# Nanobody design against a RelE/ParE family toxin

The target was a bacterial type II toxin-antitoxin system RelE/ParE family toxin.

Target sequence: MTSYRLRFHKLALAEWHKVDGSLREPLKKKLTERLKNPRIPSAALSGMPDYYKIKLRSAGYRLVYRVDDDVVFVTVITVGKRDKQTVYETAQSRINNNP

Starting nanobody, numbered sequentially: QVQLVETGGGLVQPGGSLRLSCTASGFTLGNYLMNWVRQAPGKGLEWLSGIEQILDITYYADSVKGRFTISRDNAKNTLYLQMNSLQPDDTAVYFCAKADLTEDSSVGSVDGIDYWGQGTQVTVSS

In silico complex, binder last:
């Protein structure tokens, strides 16, 4: 089973460093599992092929990542405490403004 | 101000082992992709291994997988490469290298490396 390699959009890396340590650990755990199997249908973002989410429901945190099968990467696009619409708009903006 | 200093190179017989160290100053290892890269005489750069602390994942080139082990000690701000089962074609200058873990750099490539150590010579000979 192929594990995907991790990388970050520059702005997402900065956001990752601002995540509280108590929330960073469960995000790490979920992200590690997604690298083994990143295309989870229930986590897919509507209208954004290849984009998926990880949620920490109780904390309101979301992490959005993109799956690049050709190069076998998972790229974290945004992470933070945001509502669904804001996370979607932020990810779309970062796609359009490279990378 | 940023420095990477490799030590631990030397002469070793085929089948032998060496452990390379790379001490960093001017930055903390933990937020970067840290790499080992080598250059054999008359050859280009060959990426060998990388380690990142976001998810604590290590990566290896197929040519060294199973023989080399990358590790780090955050308290000493030091990166290591344990090299086992060395063969003459492992003879090279070995570099410690720093890159960001972003789309500007890729695991498995020297692209996006922004800082290099001076290198340490490893010679595997009978």
């Amino acid at each position: 089973m192929t594990s995907y390699r991790l990388r970050f959009h520059k702005l997402a890396l900065a956001e990752w460093h601002k995540v509280d340590g108590s929330l960073r650990e469960p995000l790490k755990k979920k992200l590690t599992e997604r690298l083994k199997n990143p295309r989870i249908p229930s986590a897919a973002l509507s209208g954004m092929p290849d984009y998926y989410k990880i949620k920490l429901r109780s904390a309101g945190y979301r992490l959005v990542y993109r799956v690049d099968d050709d190069v076998v990467f998972v790229t974290v696009i945004t992470v933070g405490k945001r509502d669904k619409q804001t996370v979607y708009e932020t990810a779309q903006s970062r796609i359009n403004n490279n990378p | 101000q940023v420095q990477l200093v490799e030590t631990g190179g030397g002469l070793v017989q085929p089948g032998g082992s060496l452990r390379l160290s790379c001490t960093a100053s001017g930055f903390t290892l933990g937020n970067y992709l840290m790499n080992w890269v080598r250059q054999a005489p008359g050859k280009g750069l060959e990426w060998l291994s990388g380690i990142e602390q976001i998810l604590d994942i290590t990566y290896y080139a197929d040519s060294v997988k199973g023989r080399f082990t990358i590790s780090r000690d955050n308290a000493k701000n030091t990166l290591y490469l344990q090299m086992n089962s060395l063969q003459p074609d492992d003879t090279a200058v070995y570099f410690c290298a720093k890159a960001d873990l972003t789309e500007d750099s890729s695991v498995g490539s020297v692209d996006g490396i922004d800082y290099w150590g001076q290198g340490t010579q490893v010679t595997v000979s009978s």

All structures and outcomes here were predicted by a model, and none was measured in an experiment.

## Candidate 1: N31T and L55Y

The binder's Asn31, in CDR1, only grazed target His17, while its Leu55, in CDR2, lay against target Leu6, Lys28, Leu31 and Leu35. With threonine and tyrosine in their places, the candidate was far less likely to bind, by the model, and the start remained the running best.

No reliable complex emerged. Tyrosine may have been too bulky for the leucine-rich patch, though the two changes were not separated.

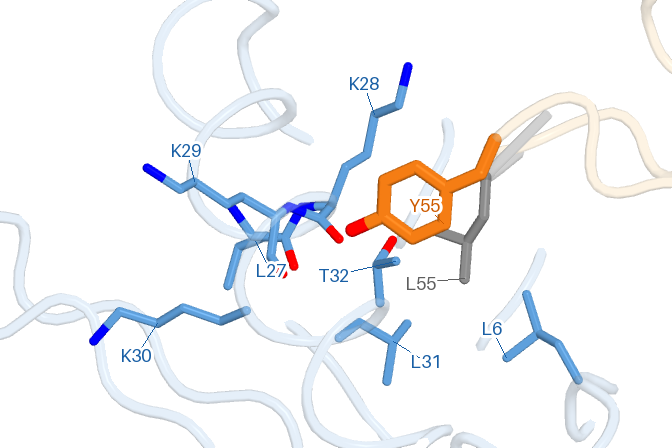
L55Y laid onto the earlier pose near target Leu6, Lys28 and Leu31, with the old side chain gray, the new one orange and target residues blue. Dashes in these pictures mark polar contacts in a single prediction; the text follows the consensus of the predictions, so the two can differ.

## Candidate 2: L55T and I57L

In CDR2, threonine replaced Leu55 on the same patch, and leucine replaced Ile57, which had brushed target Leu35. The result was a large predicted loss.

The model could not place this binder with confidence. Small, polar threonine would probably cover the target's leucines poorly, but I57L may also have contributed.

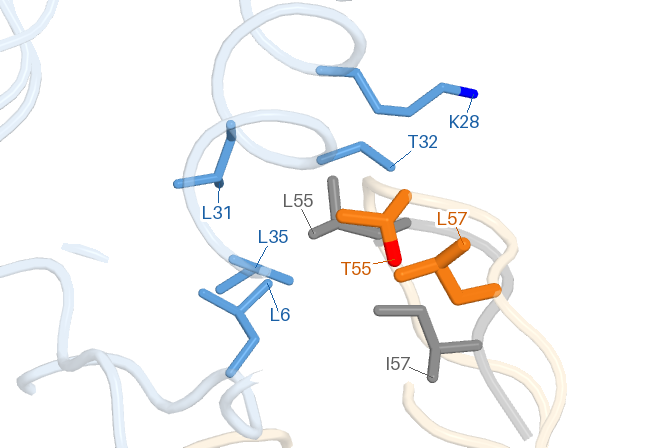
L55T and I57L beside target Leu6, Lys28, Leu31 and Leu35.

## Candidate 3: L55I and Y59W

Binder Leu55, on the leucine patch, became isoleucine, and Tyr59, which rested on target Arg5, became tryptophan. By the model, binding was much less likely.

The pose was uncertain. Isoleucine is as hydrophobic as leucine but branches nearer the backbone, so shape may have mattered at position 55. The larger ring at 59 was an equally possible cause.

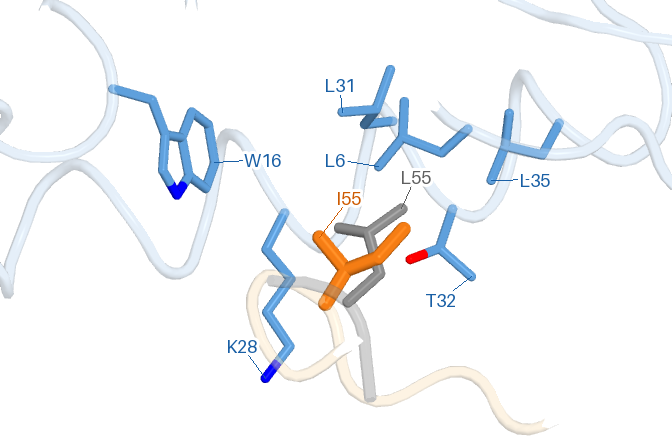
L55I among target Leu6, Trp16, Lys28, Leu31 and Leu35.

## Candidate 4: I54Q and V107W

Ile54 in CDR2 nestled against target Leu6, Phe8 and Trp16. Val107 in CDR3 lay along target Arg5 and made a backbone hydrogen bond to it. Changing them to glutamine and tryptophan brought a large predicted loss.

There was no dependable pose to inspect. Burying a polar amide among nonpolar side chains is usually costly, and tryptophan may have crowded target Arg5.

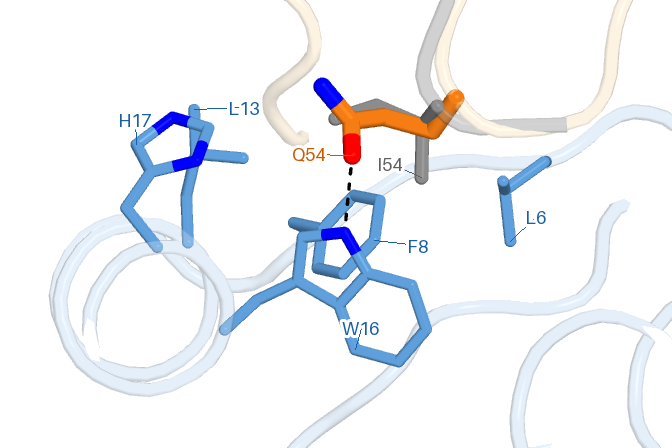
I54Q facing target Leu6, Phe8 and Trp16.

## Candidate 5: G30R and T102G

Arginine replaced Gly30 in CDR1, which had no lasting target contact. Glycine replaced Thr102 in CDR3, which lightly touched target Arg7, Phe8, Lys10 and Leu13. The model rated the pair far less likely to bind.

No clear binding mode was found, and the faint original contacts did not explain why. Removing one glycine and adding another may have altered the loop shapes.

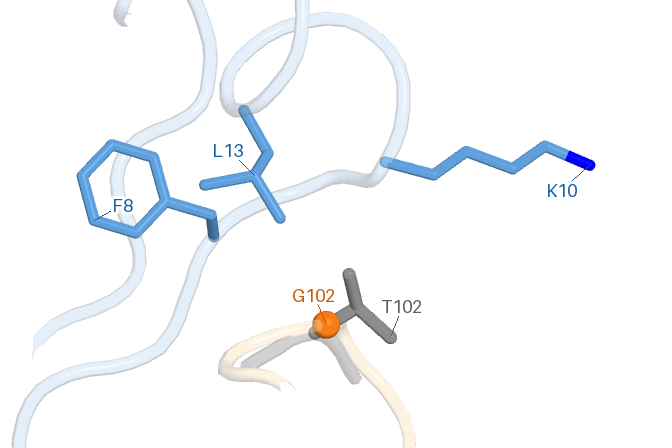
T102G near target Phe8, Lys10 and Leu13.

## Candidate 6: L29F

Leu29 in CDR1, which made no consistent contact with the target, became phenylalanine. This gave a predicted gain, and L29F was carried forward in the new running best.

Phe29 did not engage the target either, and binder Leu55 lost its contact with target Leu35. The contacts did not account for the gain, though the ring might have steadied the binder's own loops.

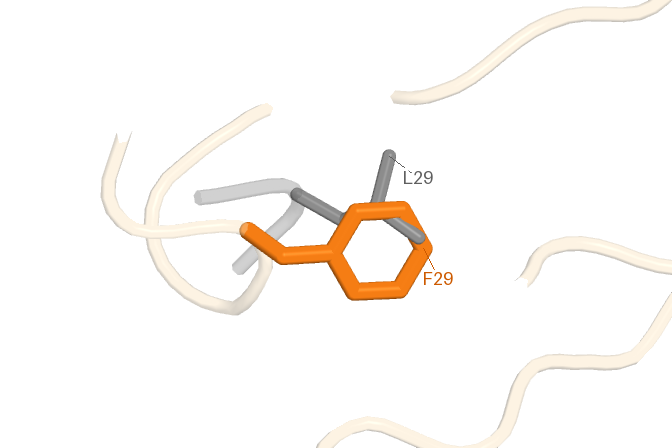
L29F, with no target residue close enough to draw.

## Candidate 7: I54P and L101I

Proline replaced binder Ile54 against target Leu6, Phe8 and Trp16. Isoleucine replaced Leu101 in CDR3, which lay across target Leu6, Arg7 and Phe8 and shared a backbone-to-backbone hydrogen bond with Phe8. A large predicted loss followed.

The model settled on no trustworthy arrangement. Both new residues restrict the backbone, so either could have disturbed the fit along this target strand.

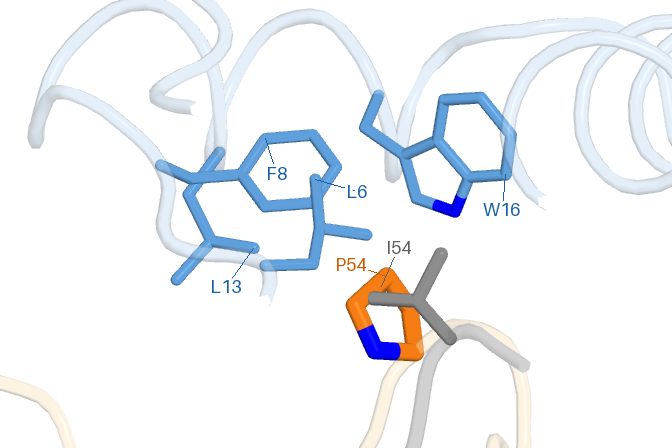
I54P beside target Leu6, Phe8 and Trp16.

## Candidate 8: I54L and S106D

Binder Ile54, in its hydrophobic site, became leucine. Ser106 in CDR3, which hydrogen-bonded to target Arg7 and touched Phe73, became aspartate. This candidate was much less likely to bind, by the model.

Its placement was unresolved. The site at 54 may have required isoleucine's branching, or a charge may have been unwelcome beside the target's Phe73 ring.

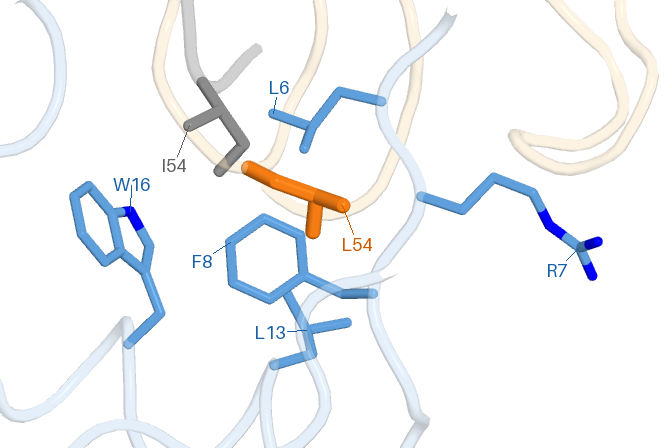
I54L near target Leu6, Phe8, Leu13 and Trp16.

## Candidate 9: E103D

Glu103 in CDR3 ran along target Arg7 and Thr75 and formed a salt bridge with Arg66. Shortening it to aspartate caused a large predicted loss on its own.

No convincing complex remained. Because the charge was unchanged, reach was the likely issue: glutamate's extra methylene probably let the carboxylate meet target Arg66 while the loop stayed in place.

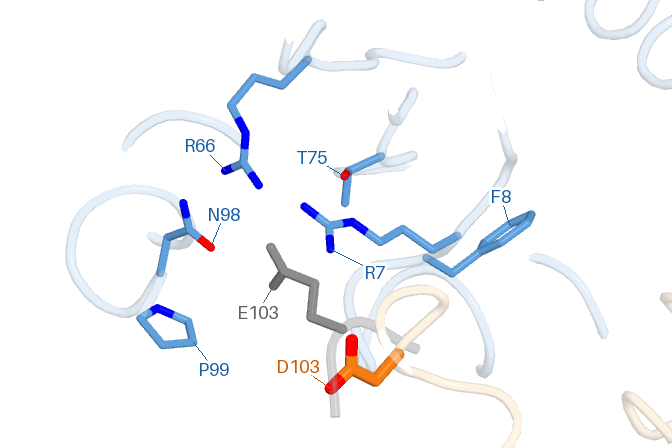
E103D laid onto the earlier pose, with target Arg7, Arg66 and Thr75.

## Candidate 10: Q53P and T58A

In CDR2, Gln53 skimmed target Leu13, and Thr58 had no stable contact. With proline and alanine there, the design was more likely to bind, by the model, and became the running best, keeping L29F.

Neither new residue held a target contact, but binder Leu55 regained target Leu35. Proline may have helped preshape the loop bearing Ile54 and Leu55, although its effect could not be separated from that of T58A.

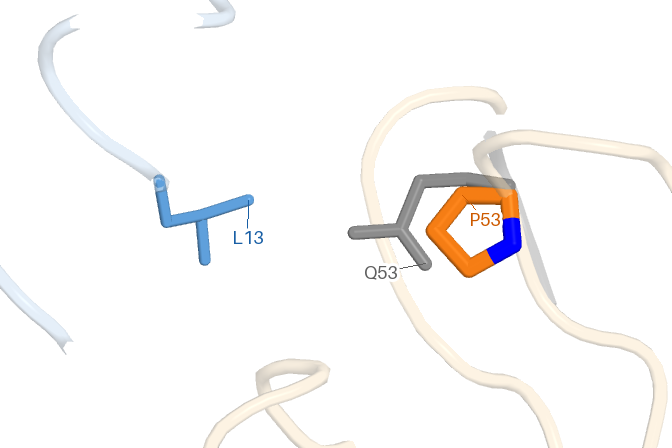
Q53P near target Leu13.

## Candidate 11: L101G

Binder Leu101 now leaned on target Leu6 and Arg7 and kept its backbone hydrogen bond with Phe8. Cutting it back to glycine produced a large predicted loss.

The binder could no longer be positioned reliably. Glycine can make the same backbone bond, so the likely cost was lost hydrophobic packing, a floppier loop, or both.

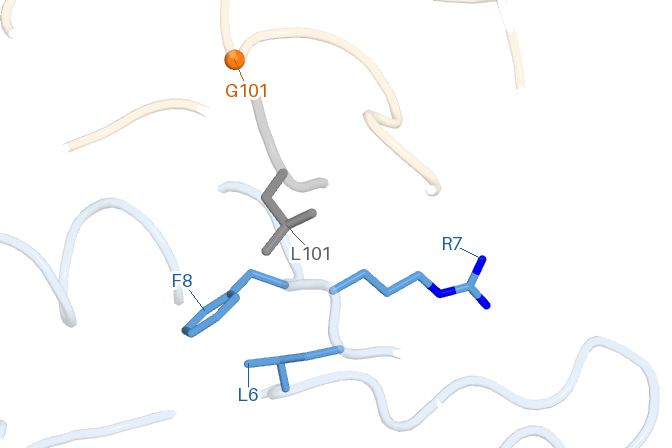
L101G laid onto the earlier pose beside target Leu6, Arg7 and Phe8.

## Candidate 12: Y59D and E103Y

Aspartate replaced binder Tyr59 on target Arg5. Tyrosine replaced binder Glu103, which touched target Arg7 and Thr75, paired with Arg66, and hydrogen-bonded to Asn98 and the Phe8 backbone. Binding became far less likely, by the model.

Asp59 stayed on target Arg5 and added a salt bridge. Tyr103 kept the hydrogen bonds and leaned on target Asn98, but gave up Arg7, Thr75 and Arg66. Binder Leu101 also lost target Leu6, Ser106 lost target Phe73, and Val107 lost its backbone bond to target Arg5. The new salt bridge apparently could not offset this loosening of CDR3.

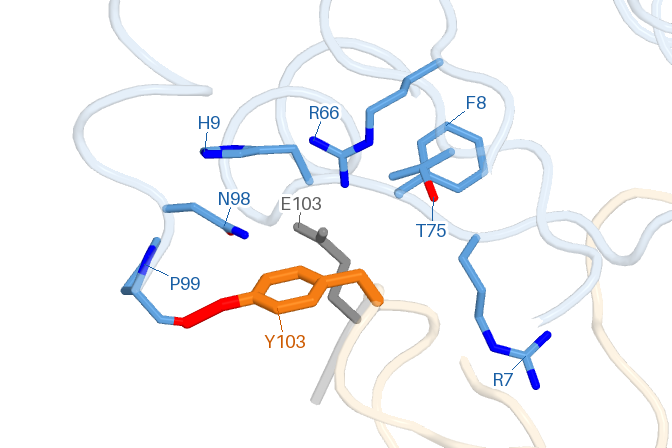
E103Y among target Arg7, Phe8, Arg66, Thr75 and Asn98.

## Candidate 13: S106P and V107I

In CDR3, Ser106 sat against target Phe73, while Val107 touched target Arg5 and bonded to it through the backbone. Proline and isoleucine at these positions yielded a predicted gain, and both joined the running best.

Pro106 stayed on target Phe73. Ile107 lacked the hydrogen bond but reached both Arg5 and Phe73 of the target. Better nonpolar coverage of that ring, perhaps with a stiffer loop, could explain the pair's effect.

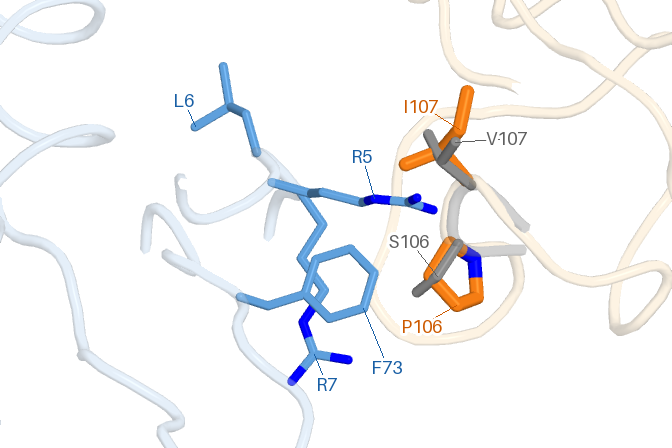
S106P and V107I beside target Arg5, Arg7 and Phe73.

## Candidate 14: N31L and I107F

Binder Asn31, by now resting on target His17, became leucine. Binder Ile107, spanning target Arg5 and Phe73, became phenylalanine. The predicted loss was large.

Leu31 kept its contact, but Phe107 only grazed its two target neighbours. Binder Leu101 parted from target Leu6, and Pro106 from target Phe73. This pattern suggested that the ring displaced CDR3, without ruling out a cost from N31L.

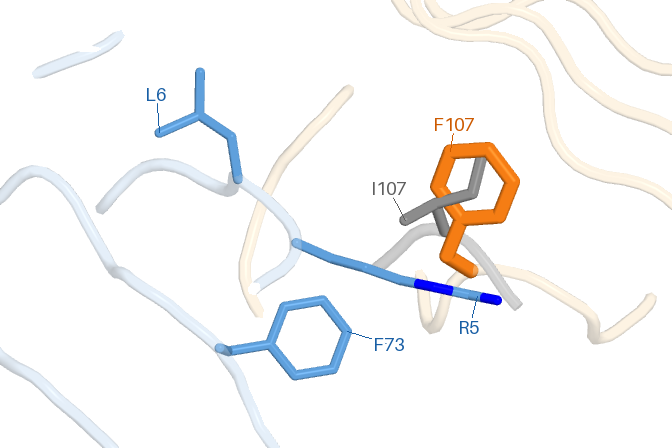
I107F near target Arg5, Leu6 and Phe73.

## Candidate 15: I54L and E103S

Leucine replaced binder Ile54 on target Leu6, Phe8 and Trp16. Serine replaced binder Glu103, which contacted target Arg7, Thr75, Arg66 and the Phe8 backbone. The model judged this candidate much less likely to bind.

It offered no firm pose. Serine cannot form the salt bridge, and I54L had already appeared in a predicted loss, so both changes were plausible causes.

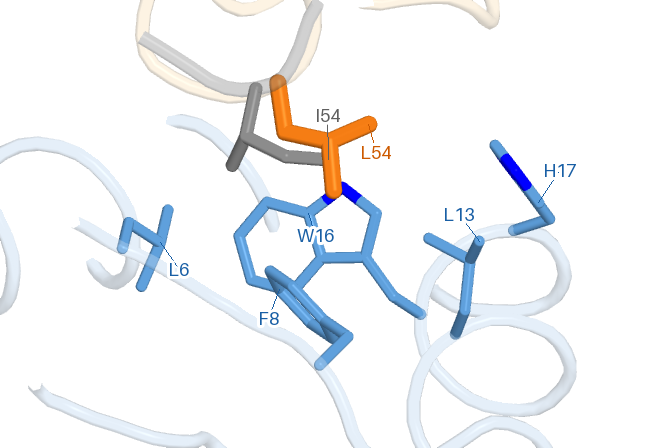
I54L with target Leu6, Phe8, Trp16 and His17.

## Candidate 16: I54Y and G108N

Binder Ile54, against target Leu6, Phe8 and Trp16, became tyrosine. Gly108 in CDR3, just within reach of target Arg5, became asparagine. Together they gave a large predicted loss.

Tyr54 left target Leu6 and Phe8, lying instead on Trp16, His17 and Arg24, with a hydrogen bond to His17 and a backbone hydrogen bond to Lys28. Asn108 hydrogen-bonded to target Arg5. Binder Leu101 traded packing on target Leu6 for Phe8, Glu103 lost target Arg7, and Pro106 lost target Phe73. The added polar contacts seemingly did not repay the disrupted packing.

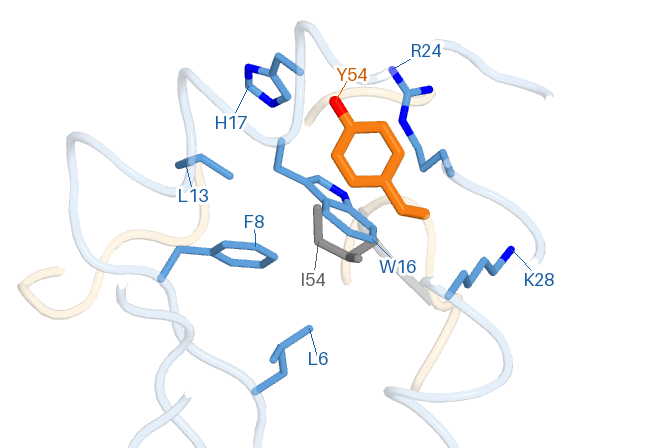
I54Y among target Leu6, Phe8, Trp16, His17, Arg24 and Lys28.

## The final design

The overall best was candidate 13, carrying L29F, Q53P, T58A, S106P and V107I. By the model, it was far more likely to bind than the start, and its interface was predicted with confidence.

Final sequence: QVQLVETGGGLVQPGGSLRLSCTASGFTFGNYLMNWVRQAPGKGLEWLSGIEPILDIAYYADSVKGRFTISRDNAKNTLYLQMNSLQPDDTAVYFCAKADLTEDSPIGSVDGIDYWGQGTQVTVSS

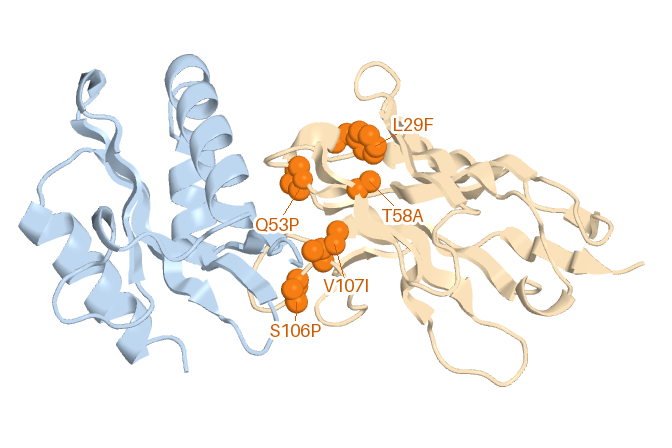
The final complex, with the target pale blue, the binder pale orange and side chains differing from the start as orange spheres.

## What the predictions favored

The predictions favored a binder that held the target strand from Arg5 to Phe8, with binder Leu101 and Glu103 both bonding to the Phe8 backbone. Single changes gave the firmest evidence: position 101 preferred leucine's nonpolar bulk to glycine, and 103 preferred the longer acid, probably to reach target Arg66.

In CDR2, the favored residues were Ile54 against target Leu6, Phe8 and Trp16, and Leu55 against target Leu6 and Lys28. Every replacement came with a large predicted loss, though always alongside a second change. The same held for binder Tyr59 on target Arg5.

Gains came from compact nonpolar residues near target Phe73, namely binder Pro106 with Ile107, and from positions off the contact surface, namely Phe29 and the Pro53 and Ala58 pair. The predictions argued against aromatic bulk at binder positions 54, 55 and 107, again on paired evidence, and against adding hydrogen bonds or salt bridges at the expense of packing on target Leu6 and Phe73.